Nanobody mutations at the interface with a HicB family antitoxin

The target is a type II toxin-antitoxin system HicB family antitoxin from Alphaproteobacteria, or possibly one domain of it.

Target sequence: MKIEYAAKFAADEDGRIVVTFRDFPEAVTDGADMDEARKEAVDLLDSTLMFRMRYREDIPAPSKSHKGEELVVPDASVAVKIALYIAMRRGNITAAELSRRLGVDNREIQRILNPHHATKTERMDKAIKATGSRAIIELQPA

Starting nanobody, numbered sequentially along the chain: EVQLVESGGGLVQAGGSLRLSCVASGIILEESEMAWYRQPPGNERDWVATIKGRVKLLADSVKGRFTVSRDNAKNTLYLQMNSLEPEDTATYYCWDANNDIWGQGTLVTVSS

This is the structural model for those sequences.
Amino acid sequence: MKIEYAAKFAADEDGRIVVTFRDFPEAVTDGADMDEARKEAVDLLDSTLMFRMRYREDIPAPSKSHKGEELVVPDASVAVKIALYIAMRRGNITAAELSRRLGVDNREIQRILNPHHATKTERMDKAIKATGSRAIIELQPA
Amino acid sequence: EVQLVESGGGLVQAGGSLRLSCVASGIILEESEMAWYRQPPGNERDWVATIKGRVKLLADSVKGRFTVSRDNAKNTLYLQMNSLEPEDTATYYCWDANNDIWGQGTLVTVSS
């Protein structure tokens, strides 16, 4: 599963560019022009994914993009947290079970599972592997 | 000290509109992740809307009827509620996600 989602860009009556995601009907933002709207799209996706993780909501598989939509990738720190969350949901792995697999206490597991906490990449990789999953990093041209 | 004070609640007939305000002190709302929650009588608090910068998230049950916004000059968060239904009856709270601080709540009653 790739953690990238199609964003729709549409001008409103005031000339601002409204950004939405078909996969996240709750989410909306805007920018003054396309350059700002693209930056806002990343912030929107980051916030939406982190919100769904915080409240234990499902993260849908990405829909295929339609003509005129652009694929948006969350910031890497958000993507890693979301990857762990998805792997835990797919494996029905609780925080307590992950804590046992990692050999960490309750405070540490809560930090790992907090999307707003800066957890070191090595620790996130270990956590994802403890779910039986591996993260793959793909480099694409901008 | 962070304080959040909600106002604007009251009695309104179904189909009506109401605007809630949340005046904040001790934080800058523009830099904060803020939310509206509601607690229907005898039930748990339900998420309604979130705002962070220009990003807005709205619960499916209120999308198209409610709008969340912020006035940075007044450091005030708003919830505009249109097409109100009896199911919208609840105490509405604003919440600062960054500090985990709640306001006291404002009661909205929607009559048939």

All structures and effects described here are predictions from computation, and none has been checked by experiment.

Candidate 1. R54→M, in CDR2 of the starting nanobody, is predicted to impair binding severely. Binder R54 forms a salt bridge with target D30, lies against target E40 and hydrogen-bonds through its backbone to target T29. Methionine gives no reliable docking, probably because this acidic patch favors a positive charge despite nearby target R16. The starting design remains the template, the best design so far, on which each candidate is built.

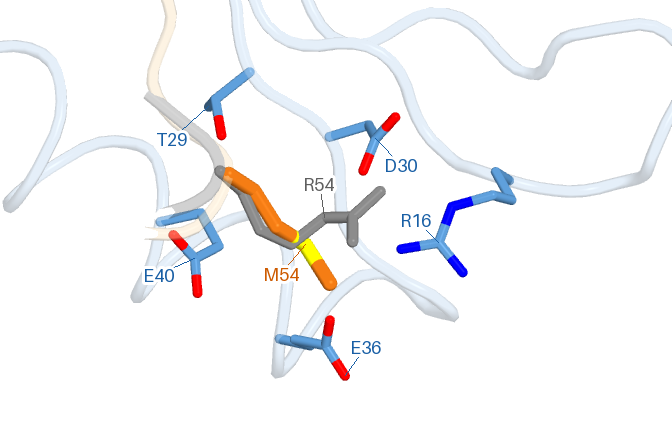
R54→M near target R16, T29, D30 and E40, with the old side chain in gray, the new one in orange and target residues in blue. Throughout, dashed lines are the polar contacts of just the one model drawn; the text goes by what most predictions agree on, which may be fewer bonds.

Candidate 2. The CDR2 mutation L58→I is expected to enhance affinity. Leucine and isoleucine make the same backbone-to-backbone hydrogen bond with target E26, so the contacts do not explain the gain. This candidate becomes the template.

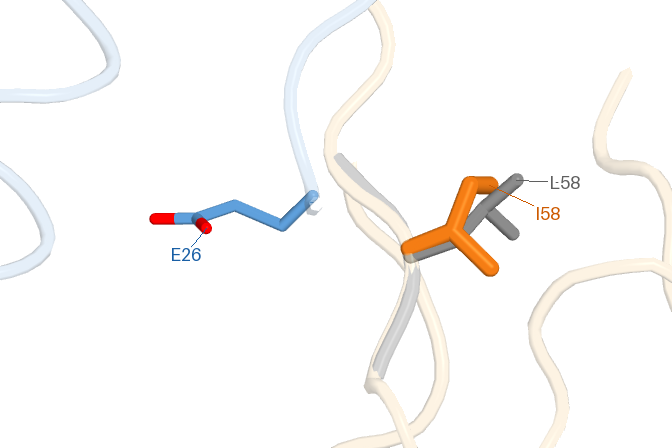
L58→I beside target E26.

Candidate 3. With V55→M in CDR2, affinity is expected to be greatly reduced. Binder V55 rests against D43 and L44 on a target helix, whereas the methionine variant has no dependable placement. Space beside the helix may be too limited for the longer side chain.

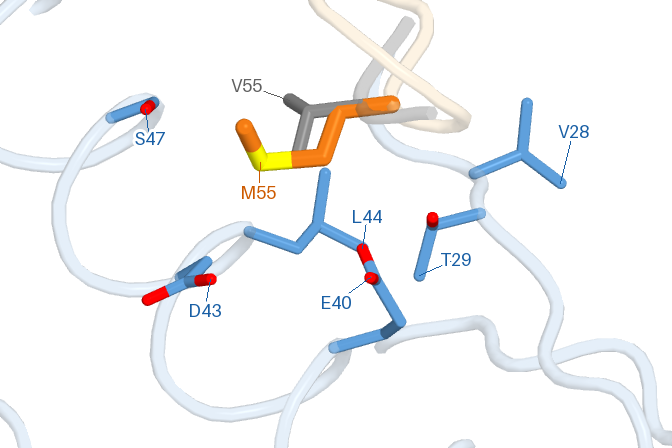
V55→M near target D43, L44 and S47.

Candidate 4. E33→D in CDR1, combined with V55→A and L57→D in CDR2, is predicted to impair binding sharply. In this template, binder E33 only grazes target H116, V55 meets target D43 and L44, and L57 nestles among target E26, A27, T48 and F51. The candidate cannot be docked with confidence. A carboxylate in leucine's largely nonpolar site is a plausible cause, although the mutations are not tested separately.

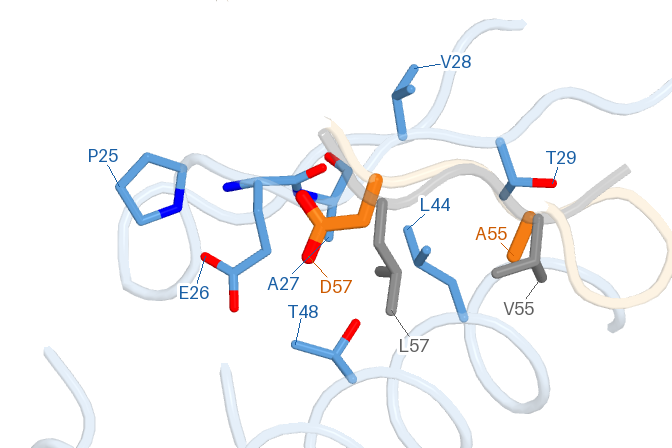
L57→D and V55→A, overlaid on the template's pose, near target E26, A27, L44 and T48.

Candidate 5. L57→I alone is expected to reduce affinity substantially. Leucine's fit against target E26, A27, T48 and F51 gives way to an uncertain pose. Isoleucine has the same size and similar hydrophobicity but branches closer to the backbone, which suggests that this site selects for shape.

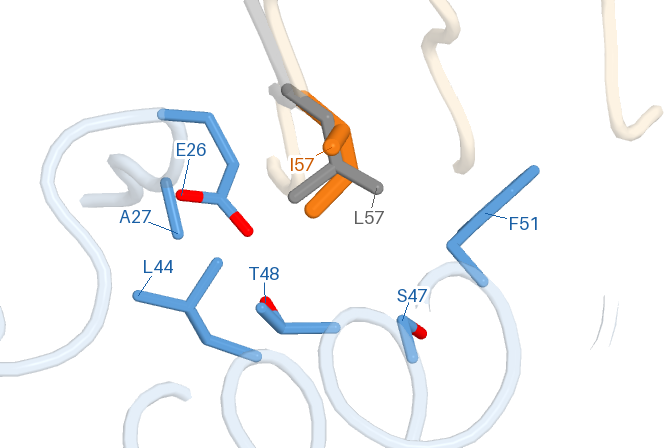
L57→I among target E26, A27, T48 and F51.

Candidate 6. Together, the CDR2 mutations T50→D, R54→L and I58→L are predicted to impair binding severely. Binder T50 has only marginal contact with target F51, and I58→L restores the starting residue. Leucine at 54 cannot reproduce arginine's salt bridge with target D30, and no convincing complex emerges. Loss of that charge fits candidate 1, but the other mutations may contribute.

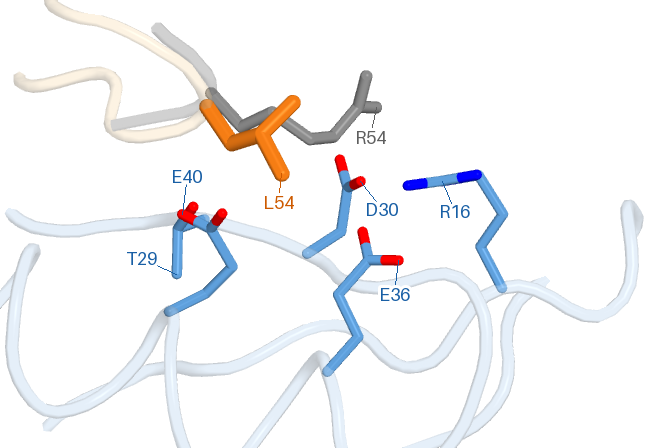
R54→L, overlaid on the template's pose, near target R16, T29, D30 and E40.

Candidate 7. L57→F is expected to cause a large reduction in affinity. The variant has no reliable binding position, perhaps because a rigid ring cannot fit where leucine meets target A27, T48 and F51. As with isoleucine, hydrophobicity alone appears insufficient.

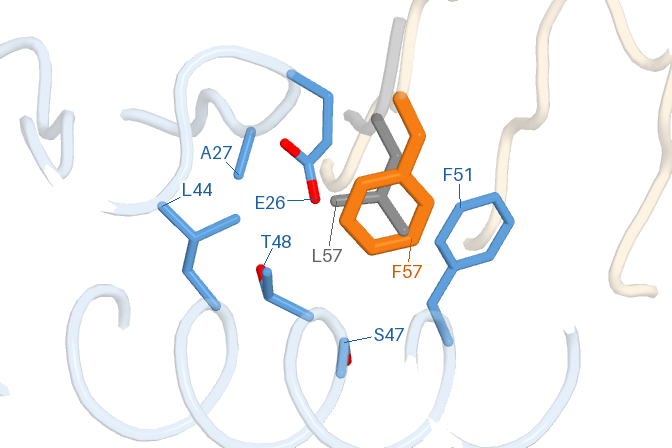
L57→F among target E26, A27, T48 and F51.

Candidate 8. A97→Y, in CDR3, is predicted to improve binding. Alanine scarcely reaches the target's R54, a helix residue distinct from the binder's R54, while tyrosine packs against it. An aromatic ring offers a broad surface to an arginine side chain, which probably accounts for the gain. Y97 is carried into the template.

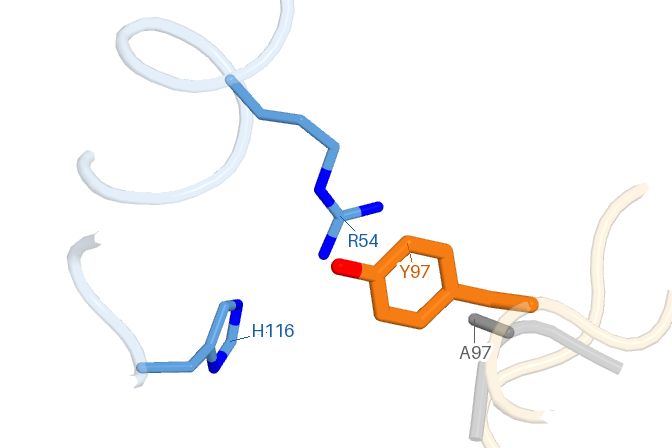
A97→Y near target R54 and H116.

Candidate 9. Y97→F is expected to leave affinity about the same. Phenylalanine keeps the packing against target R54 and also contacts target H116. The ring therefore seems to matter more than the hydroxyl group. The template retains tyrosine.

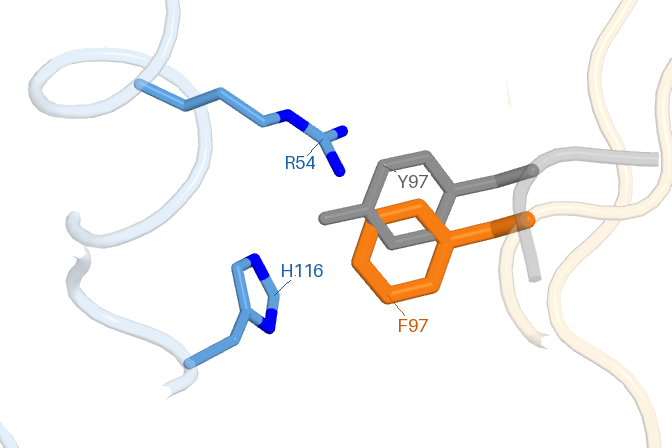
Y97→F near target R54 and H116.

Candidate 10. For W95→F in CDR3, the prediction is impaired binding. Tryptophan only brushes target Y55, and phenylalanine has no persistent target contact. The template's salt bridge between binder E33 and target R54 also disappears, suggesting that W95 helps indirectly by positioning neighboring side chains.

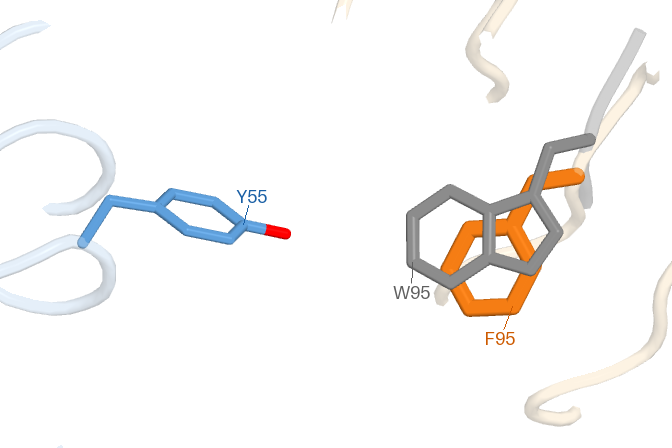
W95→F near target Y55.

Candidate 11. W95→I is predicted to impair binding severely. Isoleucine likewise makes no lasting contact, and target R54 now loses both its salt bridge with binder E33 and its packing with binder Y97. Across tryptophan, phenylalanine and isoleucine, the trend suggests that a large aromatic side chain supports this part of the interface.

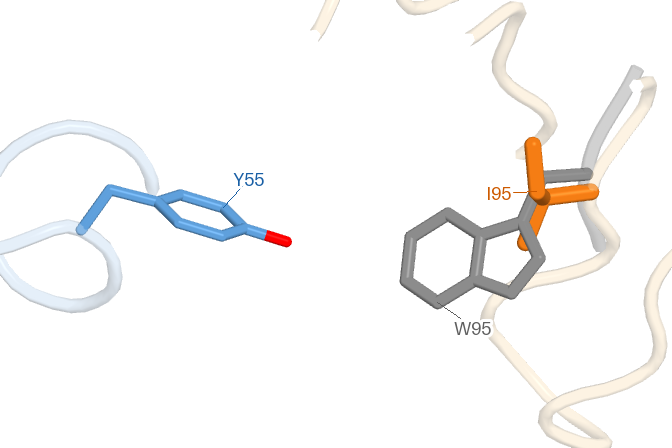
W95→I near target Y55.

Candidate 12. Binder R54→H is expected to reduce affinity greatly. Histidine preserves the backbone hydrogen bond to target T29 and the packing on target E40, but loses the salt bridge and hydrogen bond to target D30. Being shorter and mostly neutral, it is probably a poor partner for the acidic patch, even though it escapes the like-charge pairing with target R16.

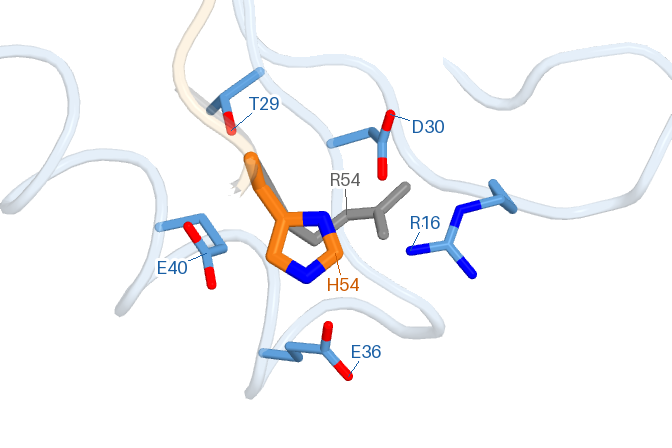
R54→H near target R16, T29, D30 and E40.

Candidate 13. E33→Q, in CDR1, is predicted to impair binding strongly. Glutamate forms a salt bridge with target R54, whereas the similarly sized but neutral glutamine holds no stable contact. Binder K52 gains a salt bridge with target D43, and binder W95 now packs against target R54, but these do not appear to compensate. The negative charge at 33 is likely what matters.

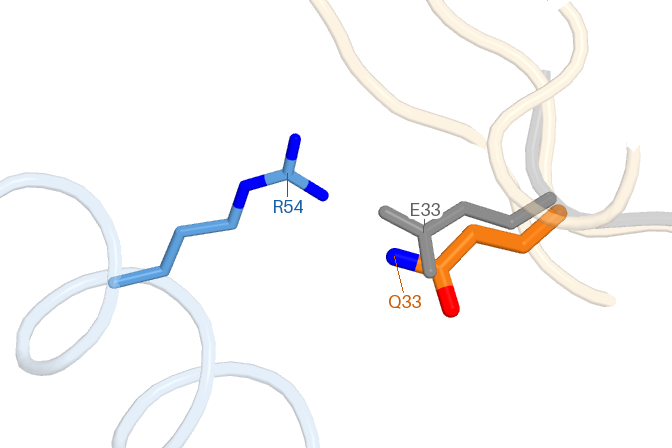
E33→Q near target R54.

Candidate 14. With I58→N, expected affinity is essentially unchanged. The backbone hydrogen bond to target E26 persists with the polar side chain. This fits a position that interacts mainly through its backbone, though it leaves isoleucine's advantage over leucine unexplained. The template keeps I58.

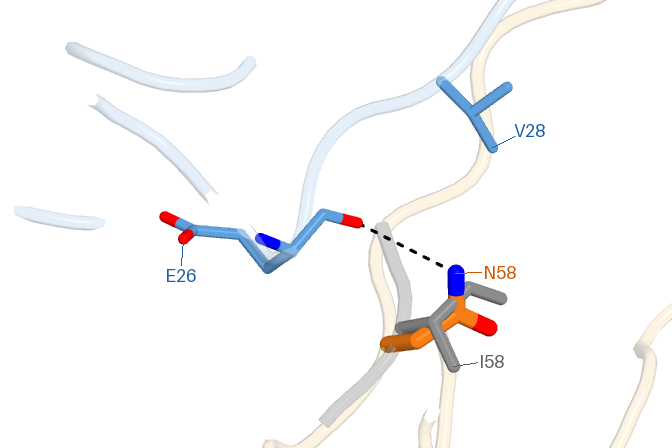
I58→N near target E26 and V28.

Candidate 15. R54→K and K56→R in CDR2, with Y97→F in CDR3, are predicted to have little net effect on binding. Binder K54 keeps the contacts with target T29 and E40 but forms its salt bridge with target E36 instead of D30. Binder R56 takes up D30 while preserving the backbone hydrogen bond to target V28. Binder F97 still lies against target R54, and binder V55 adds contact with target S47. Retaining positive charge at the acidic patch may explain the tolerance, although gains and losses could be cancelling. The template is unchanged.

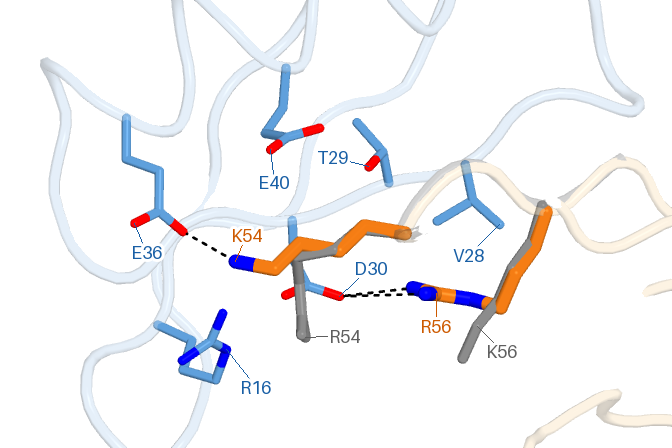
R54→K and K56→R near target V28, T29, D30, E36 and E40.

Candidate 16. E31→F in CDR1, with V55→A and K56→R in CDR2, is expected to enhance affinity. Binder R56 keeps its backbone bond to target V28 and adds a salt bridge with target D30, this time with binder R54 still present. Binder A55 contacts target L44 but no longer D43, and neither residue at 31 engages the target consistently. The hydrogen bond from binder framework residue Y37 to target Y55 is lost. The added salt bridge is a plausible source of the gain, but no mutation is isolated. All three enter the template.

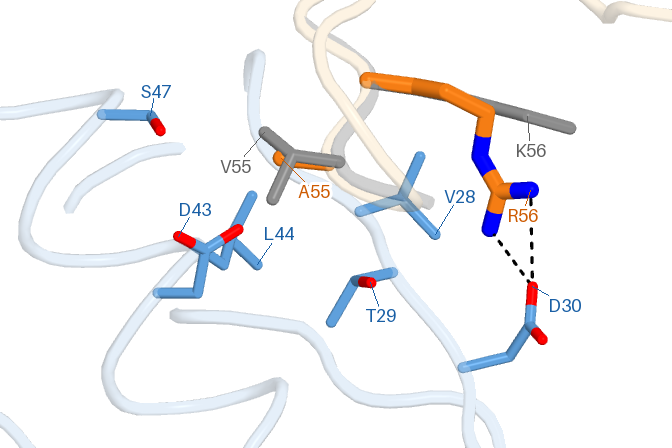
K56→R and V55→A near target V28, D30, D43 and L44.

Candidate 17. E33→Y in CDR1, with R56→V and L57→N in CDR2, is predicted to impair binding severely. The nanobody adopts a different pose. Binder Y33 lies against target L44, and the salt bridge to target R54 is gone. Binder V56 only skims target V28, losing both the backbone bond and the salt bridge to target D30. Binder N57 leaves leucine's site, hydrogen-bonding to the backbone of target P25 and resting on V28. Several anchors change together, so their individual costs are unknown.

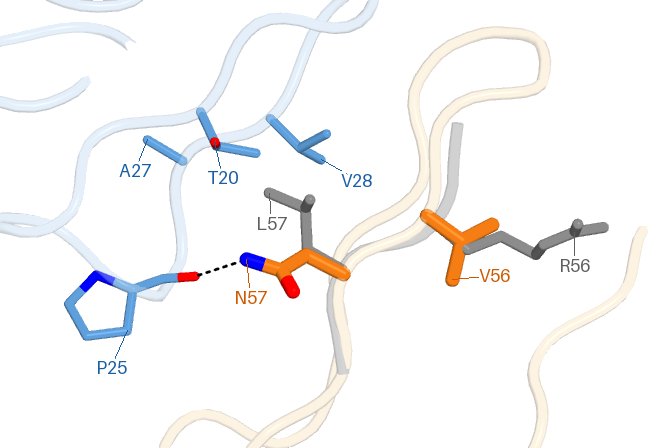
L57→N and R56→V near target T20, P25, A27 and V28, with the template overlaid on the candidate's pose.

The best design overall is candidate 16, which carries E31→F, V55→A, K56→R, L58→I and A97→Y. Its modelled interface is confident, and it is predicted to bind much better than the starting nanobody.

Final sequence: EVQLVESGGGLVQAGGSLRLSCVASGIILEFSEMAWYRQPPGNERDWVATIKGRARLIADSVKGRFTVSRDNAKNTLYLQMNSLEPEDTATYYCWDYNNDIWGQGTLVTVSS

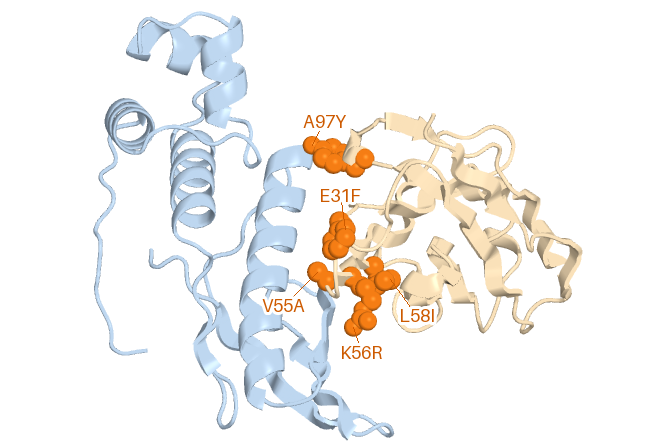
The final complex, with the target in pale blue, the binder in pale orange and side chains that differ from the start as orange spheres.

Against this target, the predictions favor a CDR2 that pairs through its backbone with target E26 and V28 and presents long, positive side chains to the acidic patch around target D30. The best design has arginine at both 54 and 56, and lysine at 54 is tolerated alongside R56. Binder position 57 favors leucine against target A27, T48 and F51. Position 55 accommodates valine or, in combination, alanine, while 58 does about equally well with isoleucine or asparagine. In the binder framework, W47 rests on target F51 and K63 meets target P25, though neither is varied.

Around the target's R54, the predictions favor glutamate at binder position 33, an aromatic ring at 97 and a supporting tryptophan at 95. In the final model, Y97 also hydrogen-bonds to that arginine. They disfavor removing the charge at binder 33 or 54, lengthening 55 to methionine, shrinking W95, and replacing L57, even with another hydrophobic residue.